Side-chain swaps in a minibinder against FliW

The binder covered a surface of the Leptospirillum flagellar assembly factor FliW formed largely by loops, with smaller contributions from strands and helix, where aromatic and aliphatic side chains lay among charged ones. Two helices of the 93-residue minibinder faced this surface. All structures and binding outcomes were computed, and none was measured.

Target sequence: MTIETTRFGTIPLDPERVLTFPEGVLGFPGLTRYLLLETGENSLFYWLQSVEEPSLAFVVMDPSELVPDYASRVLAVMPDKAFLGSDLSLMVVVTIPGEHMEEMTANLQGPLVVLTGDRTGKQFVLFDDDGWLRFPLFKGEQEKSAGASGDS

Starting binder sequence: GKEQEEKFKQLLRIVAAIYRFAKKKNSKDSFEARLIKDLFILYKFLVDAKIKEFGLSDKTVKKYVEDVAKEQKEKHGVDEKELKDFYYNFLNN

In silico complex, binder last:
Amino acid sequence: MTIETTRFGTIPLDPERVLTFPEGVLGFPGLTRYLLLETGENSLFYWLQSVEEPSLAFVVMDPSELVPDYASRVLAVMPDKAFLGSDLSLMVVVTIPGEHMEEMTANLQGPLVVLTGDRTGKQFVLFDDDGWLRFPLFKGEQEKSAGASGDS
Amino acid sequence: GKEQEEKFKQLLRIVAAIYRFAKKKNSKDSFEARLIKDLFILYKFLVDAKIKEFGLSDKTVKKYVEDVAKEQKEKHGVDEKELKDFYYNFLNN
């Protein structure tokens, strides 16, 4: 079985590779099935491609690349006990604001948490630190960009 | 049409922004270097997708590259020839 995508054309739909988010992702509650696709060998970024909407995909990354103990912090505050007794895979959505890519951020307050055994996941809202909602990937540039708009 | 042209040129402007950032940083930070490399990979994917979606010929893509490179020289002072060479390598890889 296959699916259509605007970015990847027709790709295989292997049921064992489908990630299911019964409550959806980022305000898309009707879109529950996704494929995690690599952008390149050992790239930080993956596409989280909707199975149901060909044009919808999120850029996601492993939050441990930004905060090495992130998984431990999630487990410490996990509100859903079903997500405590299993191996977890974590990803966070990355926002890239156009030409201001130096201001790109990851949403570390809203991790996508997947139970690896059954590939069922949920987006949680964790941590009340506003700095983690828009966590910068280029830390020094966030301050520099605020003051350096005239760098021509 | 004109909407397609501006959408494609906007991707090229983002790629130019990554290019300008990469030149200024000359970063030895392995995470930042990896991040910059992976951004080029990500946007190459998007550029290729738009070329296909919009049915852009090689001639049209070259015209848009030249328009944006001239714009980047005027707005940001980049070397126009160097940026065009970068774009052609970017598009072919």
């Amino acid at each position: 079985m296959t699916i259509e995508t605007t970015r990847f054309g027709t790709i295989p739909l292997d049921p064992e590779r489908v990630l299911t988010f019964p409550e959806g992702v980022l305000g898309f509650p009707g879109l529950t099935r996704y494929l995690l696709l690599e952008t390149g060998e050992n790239s930080l970024f993956y596409w989280l491609q909707s199975v149901e909407e060909p044009s919808l995909a999120f850029v996601v990354m492993d939050p441990s690349e930004l905060v090495p103990d992130y998984a431990s912090r999630v487990l410490a505050v996990m509100p859903d006990k079903a997500f405590l007794g299993s191996d977890l895979s974590l990803m966070v959505v990355v926002t890239i604001p156009g030409e201001h890519m130096e201001e790109m951020t990851a949403n570390l307050q809203g991790p996508l948490v997947v139970l690896t055994g059954d590939r069922t996941g949920k987006q949680f809202v964790l941590f009340d630190d506003d700095g983690w909602l828009r966590f910068p990937l280029f830390k020094g540039e966030q301050e520099k960009s605020a003051g350096a708009s005239g760098d021509s | 049409g004109k909407e397609q042209e501006e959408k494609f040129k906007q991707l090229l402007r983002i790629v130019a922004a990554i290019y300008r950032f990469a030149k200024k940083k000359n970063s030895k930070d392995s995470f930042e270097a990896r991040l910059i490399k992976d951004l080029f990979i990500l946007y190459k994917f998007l550029v290729d997708a738009k070329i296909k979606e919009f049915g852009l010929s090689d001639k049209t893509v070259k015209k848009y590259v030249e328009d944006v490179a001239k714009e980047q020289k005027e707005k940001h002072g980049v070397d126009e020839k160097e940026l065009k060479d970068f774009y052609y390598n970017f598009l072919n890889n």

Each mutant was made from, and compared with, the best design so far, called the working design. Residues belong to the binder unless assigned to FliW.

The mutant with serine in place of Asp38 looked like an improvement in predicted binding and became the working design. Both side chains, on helix 2, lay against FliW Ser43 and Phe45 and hydrogen-bonded to its Leu44 backbone, while neighboring Leu39 newly reached FliW Ile96. Serine may have supplied the same bond without the cost of partly burying a charge.

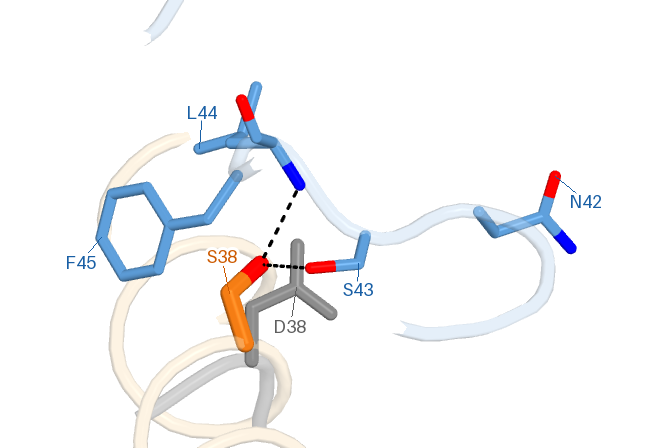
Serine (orange) in place of Asp38 (gray), with FliW Ser43, Leu44 and Phe45 in blue. Dashes in these pictures mark polar contacts in a single prediction; some don't hold up in repeat predictions, and the text doesn't count them.

Isoleucine in place of Leu35, with lysine in place of Phe45, left predicted affinity about as it was, and neither was kept. Ile35 retained FliW Leu44, Leu137 and Phe138 but lost its Phe45 and Met104. Lys45 still met FliW Phe8, adding contact with its Thr39 and a hydrogen bond to its Glu38 backbone. Gains and losses may have offset each other.

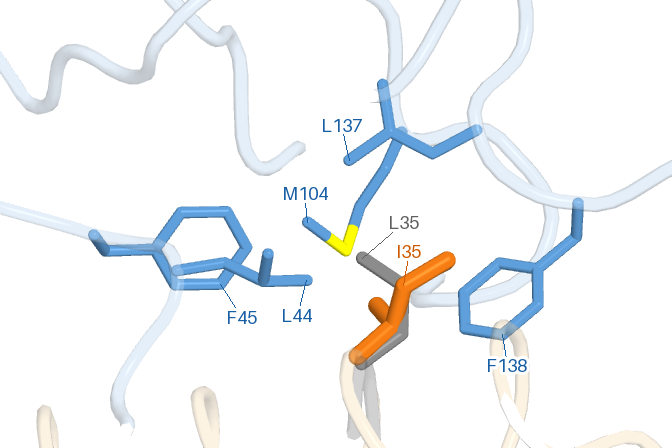
Isoleucine in place of Leu35, with FliW Leu44, Phe45, Met104, Leu137 and Phe138.

Histidine in place of Ser38, with isoleucine in place of Leu39, seemed to hurt modelled binding, and the pair was dropped. His38 preserved the hydrogen bond to the FliW Leu44 backbone, whereas Ile39 no longer reached FliW Ile96 or Met101. Either the bulkier ring or the altered branching could have been responsible.

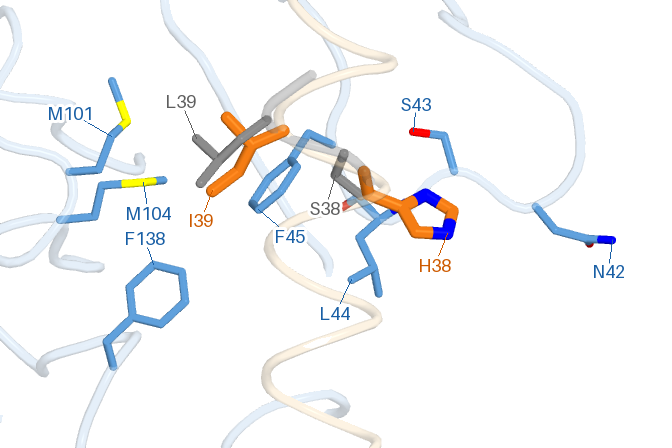
Histidine in place of Ser38 and isoleucine in place of Leu39, with FliW Leu44, Phe45, Met101 and Met104.

Glutamate in place of Arg34 did not appreciably move predicted binding and was not adopted. Arginine had rested on FliW Leu44 and formed a salt bridge with its Glu65, while glutamate only grazed that leucine. The tolerance of a charge reversal suggested that the bridge contributed little.

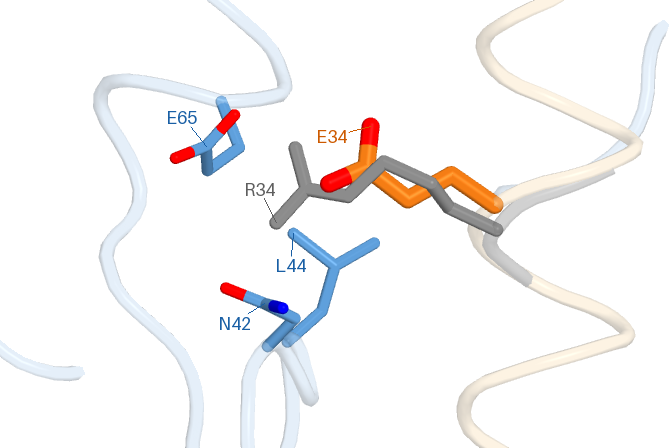
Glutamate in place of Arg34, with FliW Asn42, Leu44 and Glu65.

The mutant with glutamate in place of Leu46 and isoleucine in place of Glu53 looked like a step forward in predicted binding, and both swaps joined the working design. Glu46 stayed against FliW Arg7 but gave up its Trp47. Position 53, previously without a consistent partner, now lay on FliW Phe8 and Gly9. Extending the nonpolar face of helix 2 may have helped, as may placing an acid near an arginine, but the swaps were not tested separately.

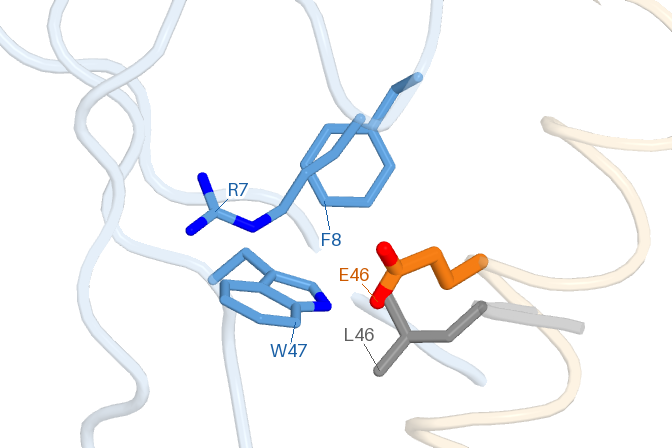
Glutamate in place of Leu46, with FliW Arg7, Phe8 and Trp47.

Isoleucine in place of Phe31, with glutamate in place of Arg34, left computed affinity essentially unchanged, and the working design stood. Ile31 kept contact with FliW Glu65 but lost its Leu44 and Leu66, and the salt bridge from position 34 disappeared again. This end of helix 2 appeared forgiving.

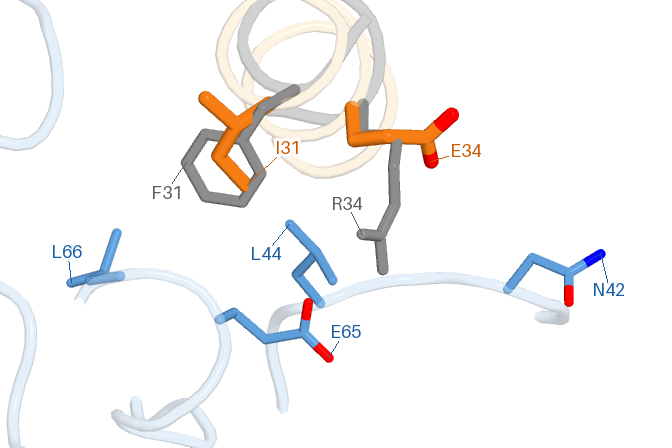
Isoleucine in place of Phe31 and glutamate in place of Arg34, with FliW Leu44, Glu65 and Leu66.

Lysine in place of Gln10 seemed neutral for predicted binding and was set aside. The glutamine, on helix 1, had hydrogen-bonded to FliW Glu99. Lysine found no lasting partner despite its complementary charge, so the original bond was probably dispensable.

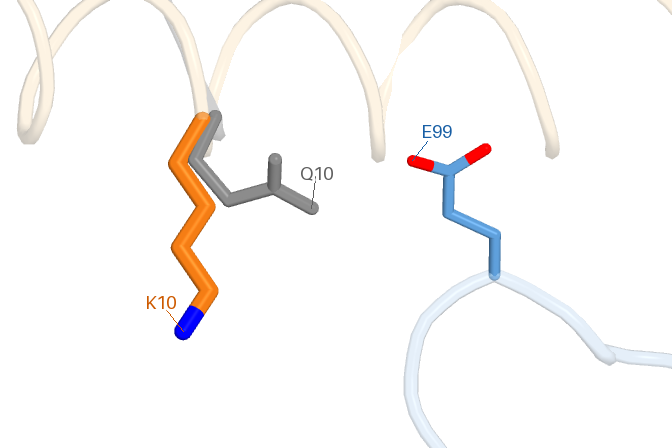
Lysine in place of Gln10, with FliW Glu99.

Phenylalanine in place of Arg34 made little difference to modelled binding and was not retained. The ring lay along FliW loop residues Asn42, Ser43 and Leu44, and the salt bridge to FliW Glu65 was lost. Broader contact with this loop apparently offered no net advantage.

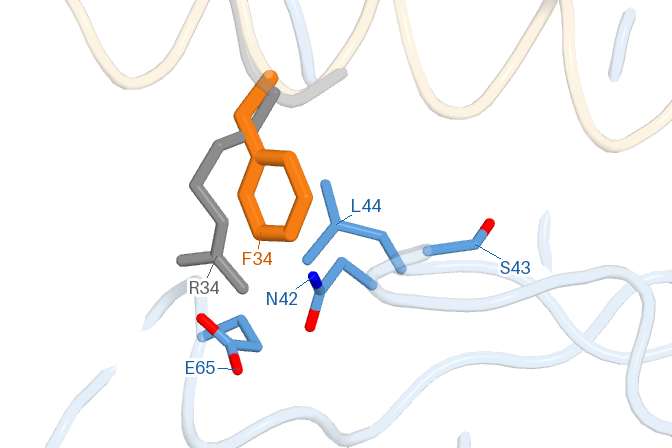
Phenylalanine in place of Arg34, with FliW Asn42, Ser43, Leu44 and Glu65.

The mutant with valine in place of Ile18 and glutamate in place of Leu35 looked like a large step backward in predicted binding and was discarded. Val18, on helix 1, maintained the contact with FliW Met101. Glu35 remained against FliW Leu44 and Phe138 but lost its Phe45 and Leu137, and a new salt bridge from Glu46 to FliW Arg7 did not rescue the mutant. Stripping water from a carboxylate in this hydrophobic patch was the likelier cause, although a cost from the smaller valine could not be excluded.

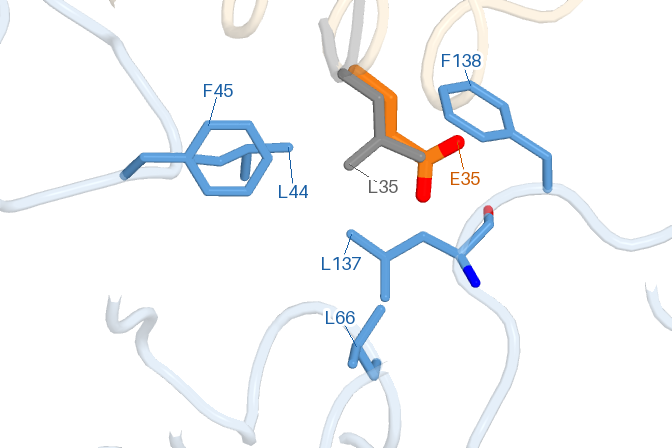
Glutamate in place of Leu35, with FliW Leu44, Phe45, Leu137 and Phe138.

Lysine in place of Ile41, with arginine in place of Lys50, left predicted affinity much the same, and neither was carried forward. Lys41 traded contact with FliW Thr39 and Gly40 for a hydrogen bond to its Glu41 backbone. Arg50 kept the backbone bond to FliW Thr6 but not that to FliW Arg7. The loop beside position 41 seemed to accept either a polar or a nonpolar partner.

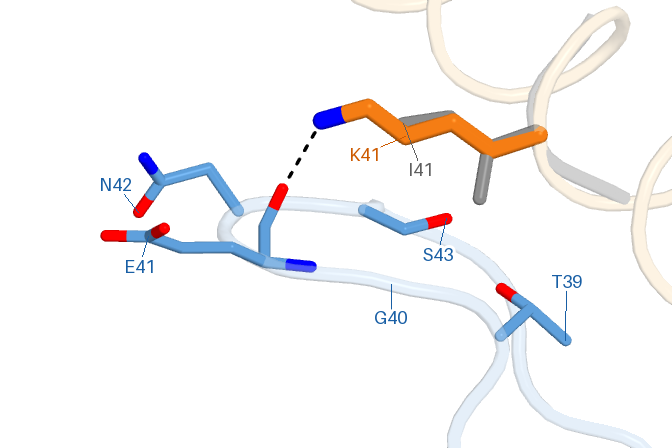
Lysine in place of Ile41, with FliW Thr39, Gly40, Glu41 and Ser43.

Methionine in place of Ile53 seemed to hurt computed binding, so isoleucine stayed. Methionine touched FliW Gly9 but not its Phe8, and Lys50 lost its hydrogen bond to the FliW Thr6 backbone. Hydrophobicity alone was apparently insufficient, and the compact, branched isoleucine may have fitted the aromatic ring better than a long, flexible chain.

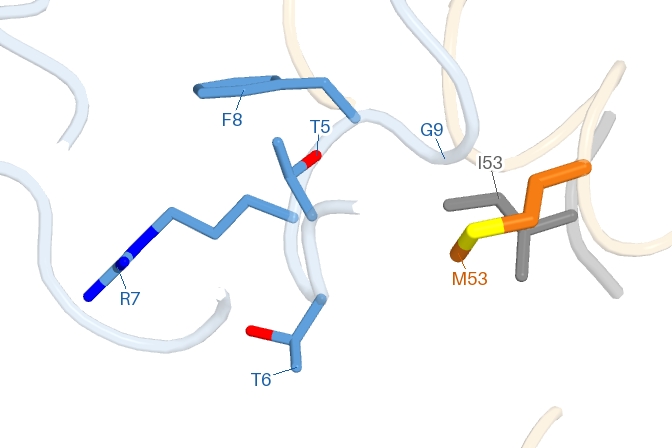
Methionine in place of Ile53, with FliW Thr6, Arg7, Phe8 and Gly9.

Histidine in place of Arg13, with tyrosine in place of Arg34, did not noticeably shift predicted binding, and the pair was not kept. Either residue at position 13, on helix 1, only brushed FliW Glu99. Tyr34, like phenylalanine before it, exchanged the salt bridge for contact along FliW Asn42 to Leu44.

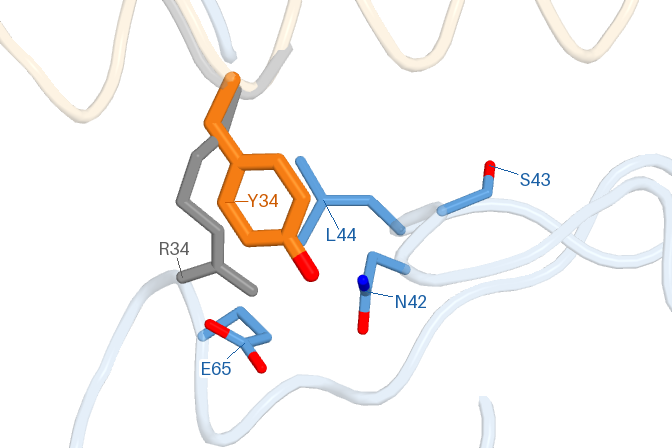
Tyrosine in place of Arg34, with FliW Asn42, Ser43, Leu44 and Glu65.

The mutant with leucine in place of Phe31 looked level with the working design in predicted binding and did not replace it. Leucine only skimmed FliW Leu44, Glu65 and Leu66, on which the ring had rested, again suggesting that close packing here mattered little.

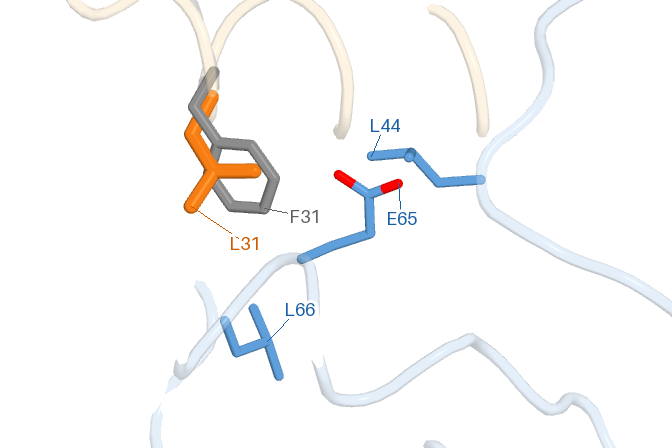
Leucine in place of Phe31, with FliW Leu44, Glu65 and Leu66.

Histidine in place of Arg34, with asparagine in place of Ile53, left modelled affinity roughly as it was, and neither was adopted. His34 lost the salt bridge but stayed on FliW Leu44 and hydrogen-bonded to its Asn42 backbone. Asn53 replaced nonpolar contact with FliW Phe8 and Gly9 by a hydrogen bond to the backbone of that phenylalanine. Engaging FliW Phe8 in either way, which methionine had not done, may have sufficed, though compensation by His34 remained possible.

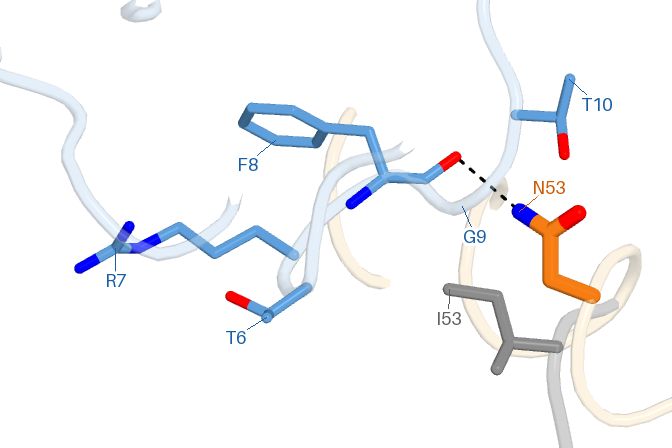
Asparagine in place of Ile53, with FliW Arg7, Phe8 and Gly9.

Tyrosine in place of Ala17, with asparagine in place of Leu42, seemed to hurt predicted binding, and both were dropped. Tyr17, on helix 1, added hydrogen bonds to FliW Glu102 and its Glu99 backbone, and reached its His100 and Met101. Leu42 had nestled against FliW Phe45, Trp47 and Val59, whereas asparagine kept only the tryptophan, to which it hydrogen-bonded. Lost hydrophobic packing plausibly outweighed the new polar contacts, but the tyrosine could also have been unfavorable.

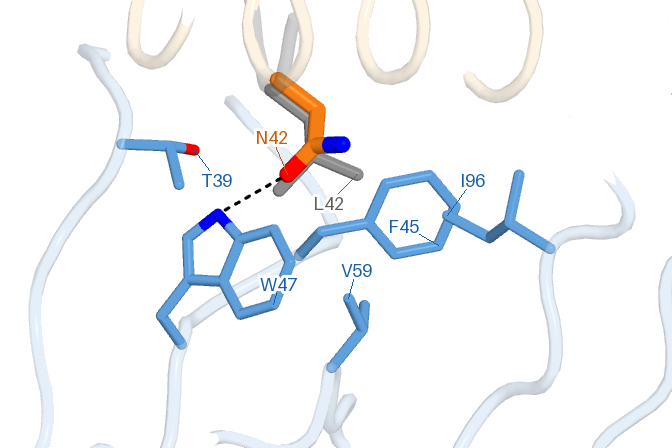
Asparagine in place of Leu42, with FliW Phe45, Trp47 and Val59.

The best design overall carried serine in place of Asp38, glutamate in place of Leu46 and isoleucine in place of Glu53. It ranked far above the start in predicted binding, and its interface was modelled with confidence.

Final binder sequence: GKEQEEKFKQLLRIVAAIYRFAKKKNSKDSFEARLIKSLFILYKFEVDAKIKIFGLSDKTVKKYVEDVAKEQKEKHGVDEKELKDFYYNFLNN

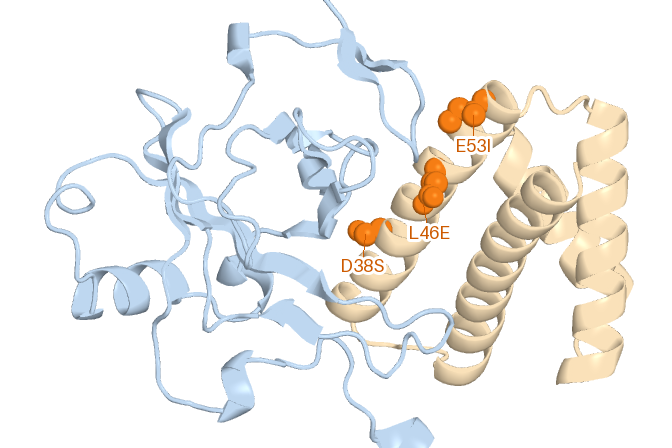
The whole final complex, with FliW in pale blue, the binder in pale orange and the side chains that differ from the start as orange spheres.

Taken together, the predictions favored a hydrophobic face on helix 2, with Leu35, Leu39 and Leu42 covering the patch around FliW Phe45, Trp47 and Phe138. Ile18 and Phe21 on helix 1 flanked this face at FliW Met101. Small, neutral serine was preferred at position 38, bonded to the FliW Leu44 backbone, as was the pairing of Glu46 beside FliW Arg7 with Ile53 on FliW Phe8. Positions 10, 13, 31, 34, 41, 45 and 50 tolerated the swaps tried without gain. The predictions argued against methionine at 53 and, less certainly because the swaps came in pairs, against a charge at 35, a polar side chain at 42, and histidine at 38 combined with isoleucine at 39.